Scientist: Which surface does this 82-residue minibinder cover on its target, a peptidase S1 domain-containing protein from Eubacteriales?

The target sequence is MIGWGTATLGNPSMKKCAFCKYWYDPTCEMIAPSTAGRWKYKMGVKRPCRLKKNVEMKSSISCSNFECKL

The starting binder is SLALANFSDEELYRGELISASIIDRNFNKTDAFVQKQAKKGEFDAKAFAKFAKKVAPGYSDKEIIVFIDDVEQMWKAAVANN

A model of the two together, with the target as the first chain:
């Protein structure tokens, strides 16, 4: 992990693998709340995506199949 | 990519922040570009570089390397689903 990125609920910045229900993070340890309506995610982390045949996806990547887990 | 292998942790972090900012502001354009390229079946490095300069004109080549790598990864994921 090289640092935290930030994202805002209801904003395009939330559309990232770290916040996606299909990206492997069962304990949600790669994300955390920050201030009201803002979240942070661990940048540079790769985990499998179950929609992409378990291909490793970086936490900061966006895709059109995103479904927010929050 | 091999270009990122020589980046310090600070350079990678700054590159990640820049990439996230570009994608946040340009997701629809980036996704459309990636899907179009995925239908071609072959990676076109010149098209990716041209796209990156179009959506990120205020950044130097070094500053957008992470963004280009991220778009390439988005492309690889799209091709894997074809």
């Amino acid at each position: 992990m090289i640092g935290w990125g930030t994202a805002t609920l209801g904003n395009p910045s939330m559309k990232k693998c770290a916040f996606c229900k299909y990206w492997y993070d069962p304990t949600c340890e790669m994300i955390a709340p920050s201030t009201a309506g803002r979240w942070k995610y661990k940048m540079g982390v790769k985990r499998p995506c179950r929609l992409k045949k378990n291909v490793e996806m970086k936490s900061s990547i966006s895709c059109s199949n995103f479904e927010c887990k929050l | 990519s091999l270009a990122l292998a020589n980046f310090s942790d600070e350079e990678l972090y700054r590159g990640e922040l820049i990439s996230a900012s570009i994608i946040d502001r340009n997701f629809n354009k980036t996704d459309a570009f990636v899907q179009k390229q995925a239908k071609k079946g072959e990676f076109d490095a010149k098209a990716f570089a041209k796209f990156a300069k179009k959506v990120a004109p205020g950044y130097s080549d070094k500053e957008i390397i992470v963004f280009i790598d991220d778009v390439e990864q988005m492309w690889k994921a799209a091709v894997a689903n074809n």

Colleague: It covers a patch of strands and loops. Binder helix 1 runs across the target's I2, M43, K16 and S62, while helix 3 lies along the loop from K52 to I61. All structures and binding effects here are computed, and would need experiments to confirm them.

Scientist: The first design is F27→R. The binder's F27 rests against target K15, S62, C63 and S64. What happens?

Colleague: Predicted affinity decreases sharply, and no reliable pose emerges. Arginine trades a flat ring for a positive charge, probably unwelcome beside target K15.

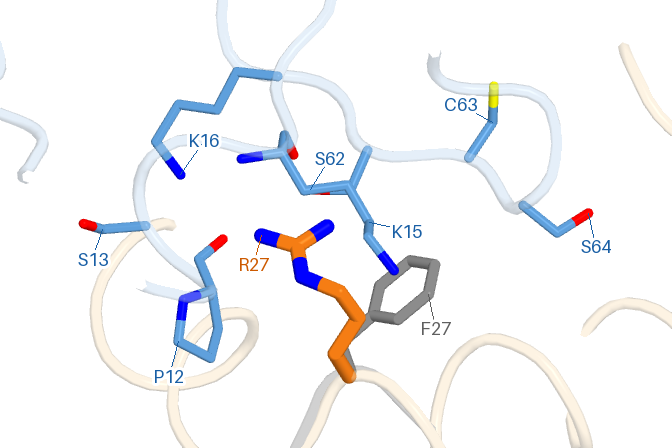
F27→R overlaid on the parent's pose near K15 and S62 to S64, with the old side chain gray, the new one orange and target residues blue. Dashes in these pictures mark polar contacts in a single prediction; the text follows the consensus of the predictions, so the two can differ.

Scientist: What about S19→A, at a helix 1 serine with no steady target contact?

Colleague: It is far inferior by the score, with no dependable pose. The contacts don't explain why.

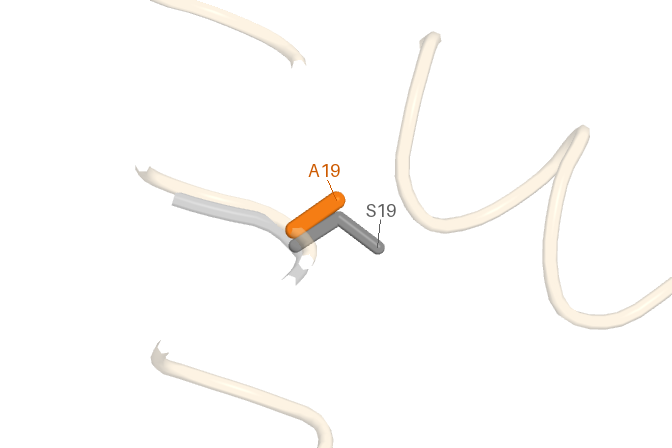
S19→A, with no target residue close enough to draw.

Scientist: Next is D70→W with N81→E. In helix 3, D70 forms a salt bridge with target K58 and touches I61; N81, in the tail, grazes L51 and K52.

Colleague: Predicted affinity decreases steeply, and the binder's placement becomes uncertain. Replacing a charge partner with a bulky ring is a plausible cause, though the two mutations can't be separated.

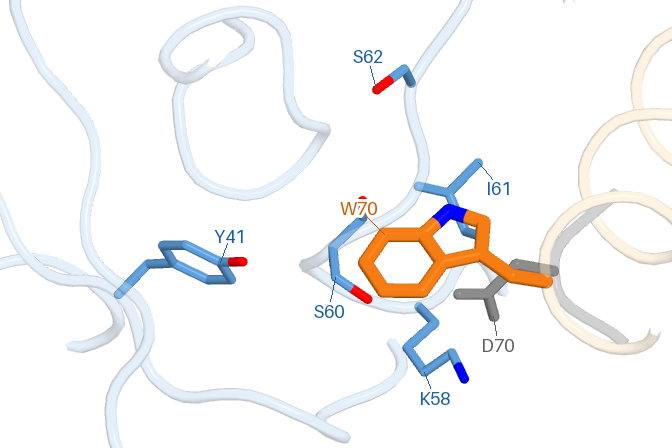
D70→W overlaid on the parent's pose near K58, S60 and I61.

Scientist: The binder's E16 also pairs with target K58, and lies against I2 and M43. How does E16→M do?

Colleague: By the score it is much inferior, and the pose is unresolved. Methionine could offer nonpolar packing but cannot form the salt bridge, so the charge likely matters.

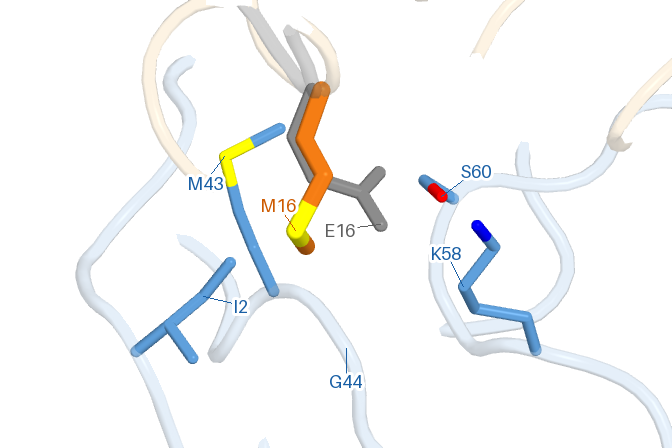
E16→M overlaid on the parent's pose near I2, M43 and K58.

Scientist: And F27→Y, at the ring that meets target K15 and S62 to S64?

Colleague: Again there is a large decrease in predicted affinity, without a trustworthy pose. Tyrosine adds only a hydroxyl. Together with arginine, this suggests a site intolerant of extra length or polarity.

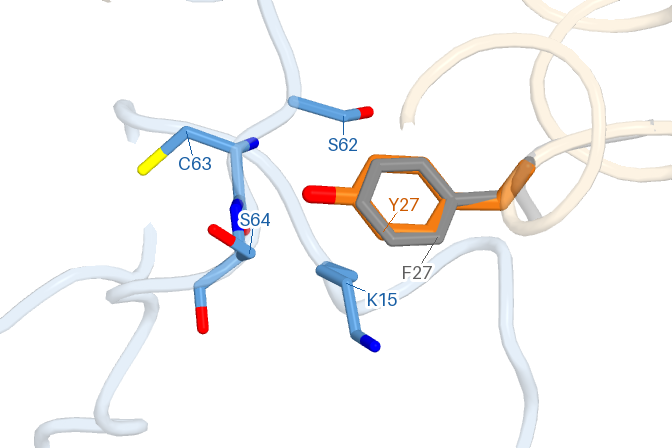
F27→Y overlaid on the parent's pose near K15, S62, C63 and S64.

Scientist: Take L12→Q with A20→L, both in helix 1. L12 brushes target I2, and A20 just reaches K16, Y41 and M43.

Colleague: The pair is far inferior by the score and yields no firm pose. Leucine may crowd the interface, or glutamine may remove useful nonpolar surface.

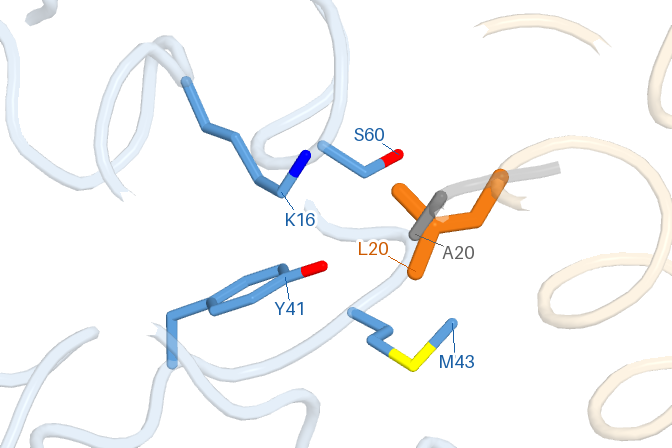
A20→L near the target's K16, Y41 and M43.

Scientist: Now L12→K, at that same light contact, comes with D24→L. The binder's D24 touches target S13 and forms a salt bridge with K16.

Colleague: Predicted affinity decreases greatly, leaving the pose in doubt. Losing the bridge could be responsible, but so could losing L12, which the previous design also replaces.

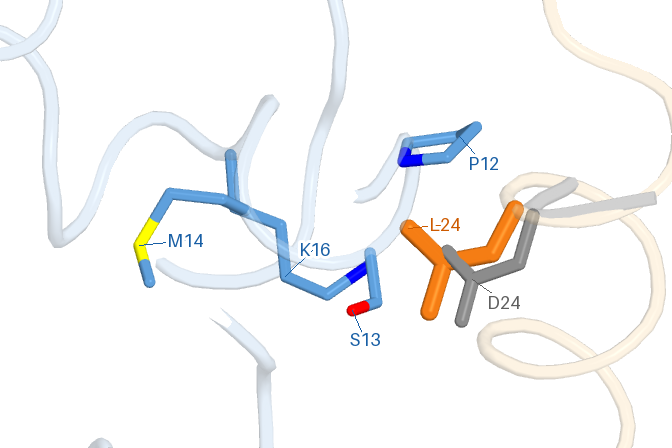
D24→L overlaid on the parent's pose near S13 and K16.

Scientist: What does I23→L do? That helix 1 isoleucine only skims target S62.

Colleague: It proves much inferior by the score. Leucine skims S60 instead, a shift too small to explain the result.

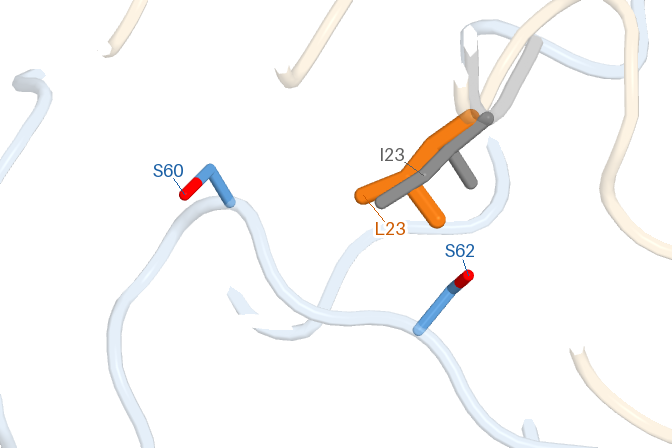
I23→L near the target's S60 and S62.

Scientist: In helix 3, Q73 hydrogen-bonds to the backbone of target E56 and leans on I61. How about Q73→L?

Colleague: Predicted affinity increases, and this becomes the parent. Leucine gives up the hydrogen bond but nestles against target M57, K58 and I61. Their nonpolar portions probably suit it better than an amide. Elsewhere, the binder's L12 takes over from E16 in packing against I2.

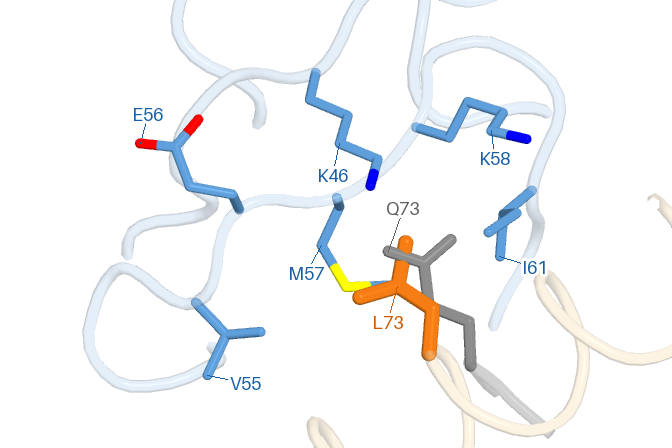
Q73→L near the target's E56, M57, K58 and I61.

Scientist: Helix 1's Y13 covers target I2, G3 and M43 and hydrogen-bonds to the W4 backbone. What follows from Y13→P?

Colleague: Predicted affinity decreases drastically, with no convincing pose. Proline lacks a backbone NH and may distort the helix, besides removing tyrosine's contacts.

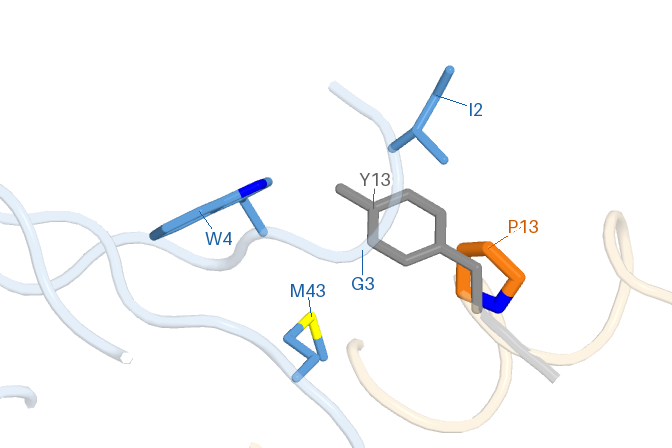
Y13→P near the target's I2, G3, W4 and M43.

Scientist: And Y13→N, replacing the same tyrosine?

Colleague: It is about level by the score, so the parent stays. Asparagine still meets target I2 and M43 and hydrogen-bonds to the G3 backbone. The binder's D9 gains a hydrogen bond to M1, and E16 one to S60, which may compensate. The ring appears dispensable, suggesting that proline's problem is its geometry or missing hydrogen bond.

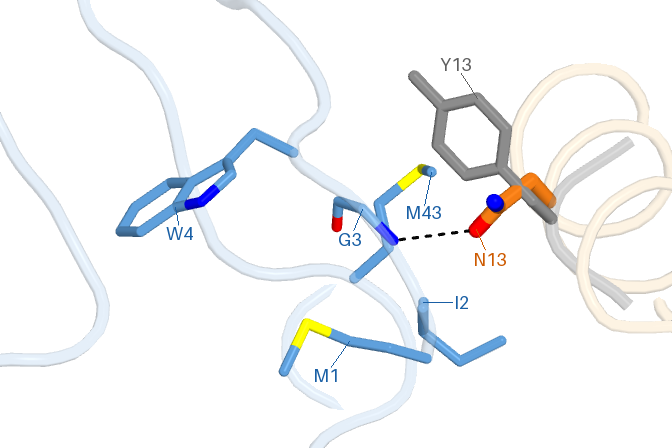
Y13→N near the target's M1, I2, G3, W4 and M43.

Scientist: The binder's terminal N82 lightly touches target K53. What does N82→E give?

Colleague: This design is superior by the score and is carried forward. Glutamate makes no steady target contact. Long-range attraction to the lysine-rich target is possible, but the contacts offer no explanation.

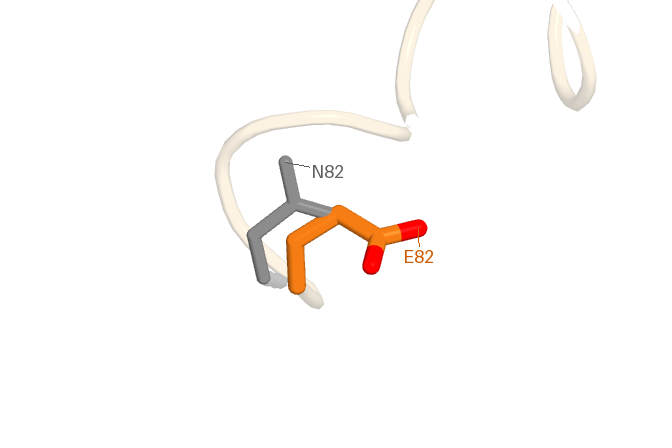
N82→E, with no target residue close enough to draw.

Scientist: Then there is N28→K, at a helix 1 position with no lasting target contact.

Colleague: A large decrease in predicted affinity follows. Lysine finds no partner either, and the neighboring F27 loses its contact with target K15. Repulsion from the target's lysines might contribute.

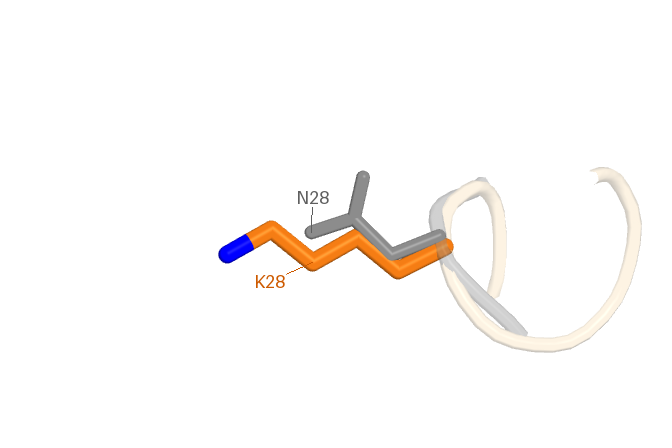
N28→K, with no target residue close enough to draw.

Scientist: What about A20→V with A77→F? A20 grazes target K16, Y41 and M43, while A77 in helix 3 sits against K52 and M57.

Colleague: Predicted affinity increases, making this the new parent. V20 packs against target K16. F77 keeps alanine's partners, reaches C49 and forms a backbone hydrogen bond with K52. The binder also settles onto I2, W4 and S60 through D9, Y13 and E16, while losing some packing on K58 and I61. Fuller nonpolar contact probably helps, though neither mutation can be credited alone.

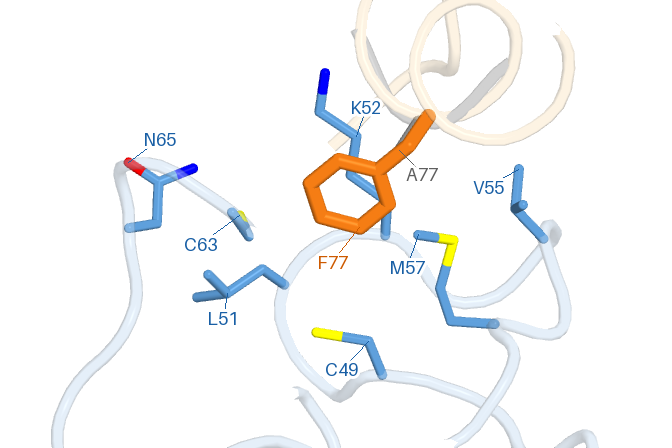
A77→F near the target's C49, K52 and M57.

Scientist: Consider L73→V with A78→K in helix 3. L73 lies against target M57, K58 and I61, and A78's backbone hydrogen-bonds to K52.

Colleague: That combination is far inferior by the score. Valine scarcely reaches M57, and lysine loses the K52 bond and only brushes S64. The binder's Y13 lets go of W4 and D9 leaves I2, although F27 gains P12. The shorter side chain, the added charge or both may unsettle the fit.

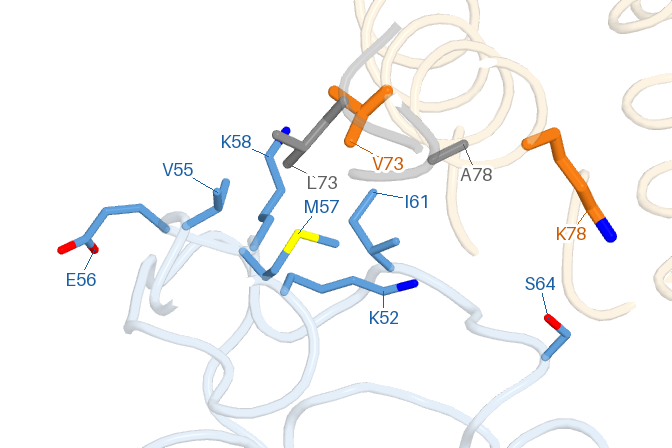
L73→V and A78→K near the target's K52, M57, K58, I61 and S64.

Scientist: And A78→L by itself, at that backbone link to target K52?

Colleague: Predicted affinity decreases. The hydrogen bond survives and the binder's E16 and D70 regain packing on K58, but packing by D9 on I2, Y13 on W4 and E16 on S60 is lost. Extra bulk may shift the binder, which would also fit the lysine result.

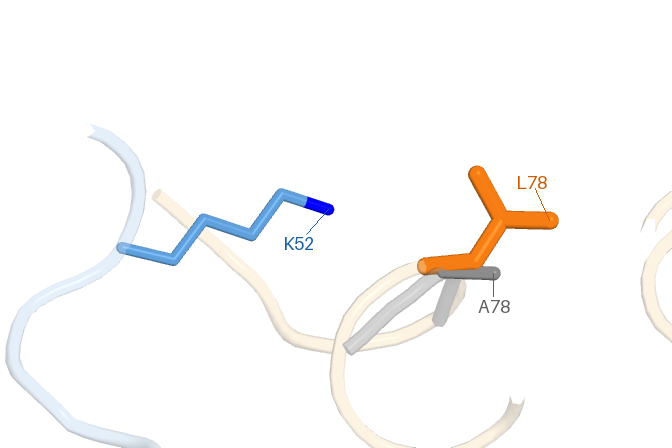
A78→L near the target's K52.

Scientist: Which design is best overall?

Colleague: The one carrying A20→V, Q73→L, A77→F and N82→E. It is far superior to the start by the score, and its interface is predicted with confidence.

Its sequence is SLALANFSDEELYRGELISVSIIDRNFNKTDAFVQKQAKKGEFDAKAFAKFAKKVAPGYSDKEIIVFIDDVELMWKFAVANE

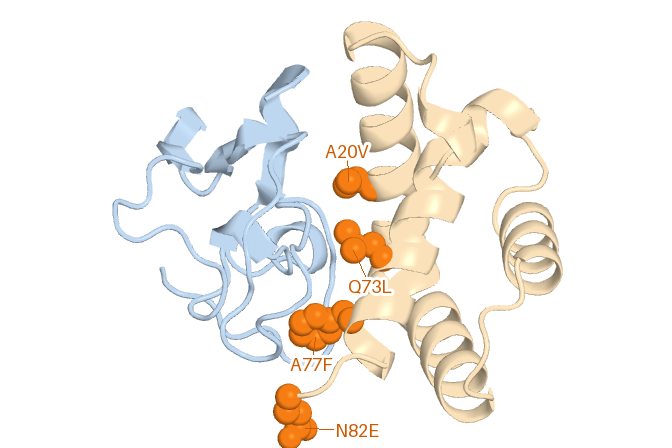
The final complex, with the target pale blue, the binder pale orange and side chains that differ from the start as orange spheres.

Scientist: So what does this target want from a binder?

Colleague: The predictions favor acidic side chains facing its lysines: binder E16, D69 and D70 by target K58, and D24 by K16, although only E16 is changed in isolation. They favor phenylalanine at 27 and leucine at 73 against the target's loops, with V20 and F77 supported as a pair. Position 13 accepts tyrosine or asparagine, both able to hydrogen-bond to the target's backbone, and glutamate is preferred to asparagine at 82. They disfavor proline at 13, bulk at 78 and added positive charge near this surface. Even conservative changes at 19 and 23, which make little or no target contact, carry a large predicted cost.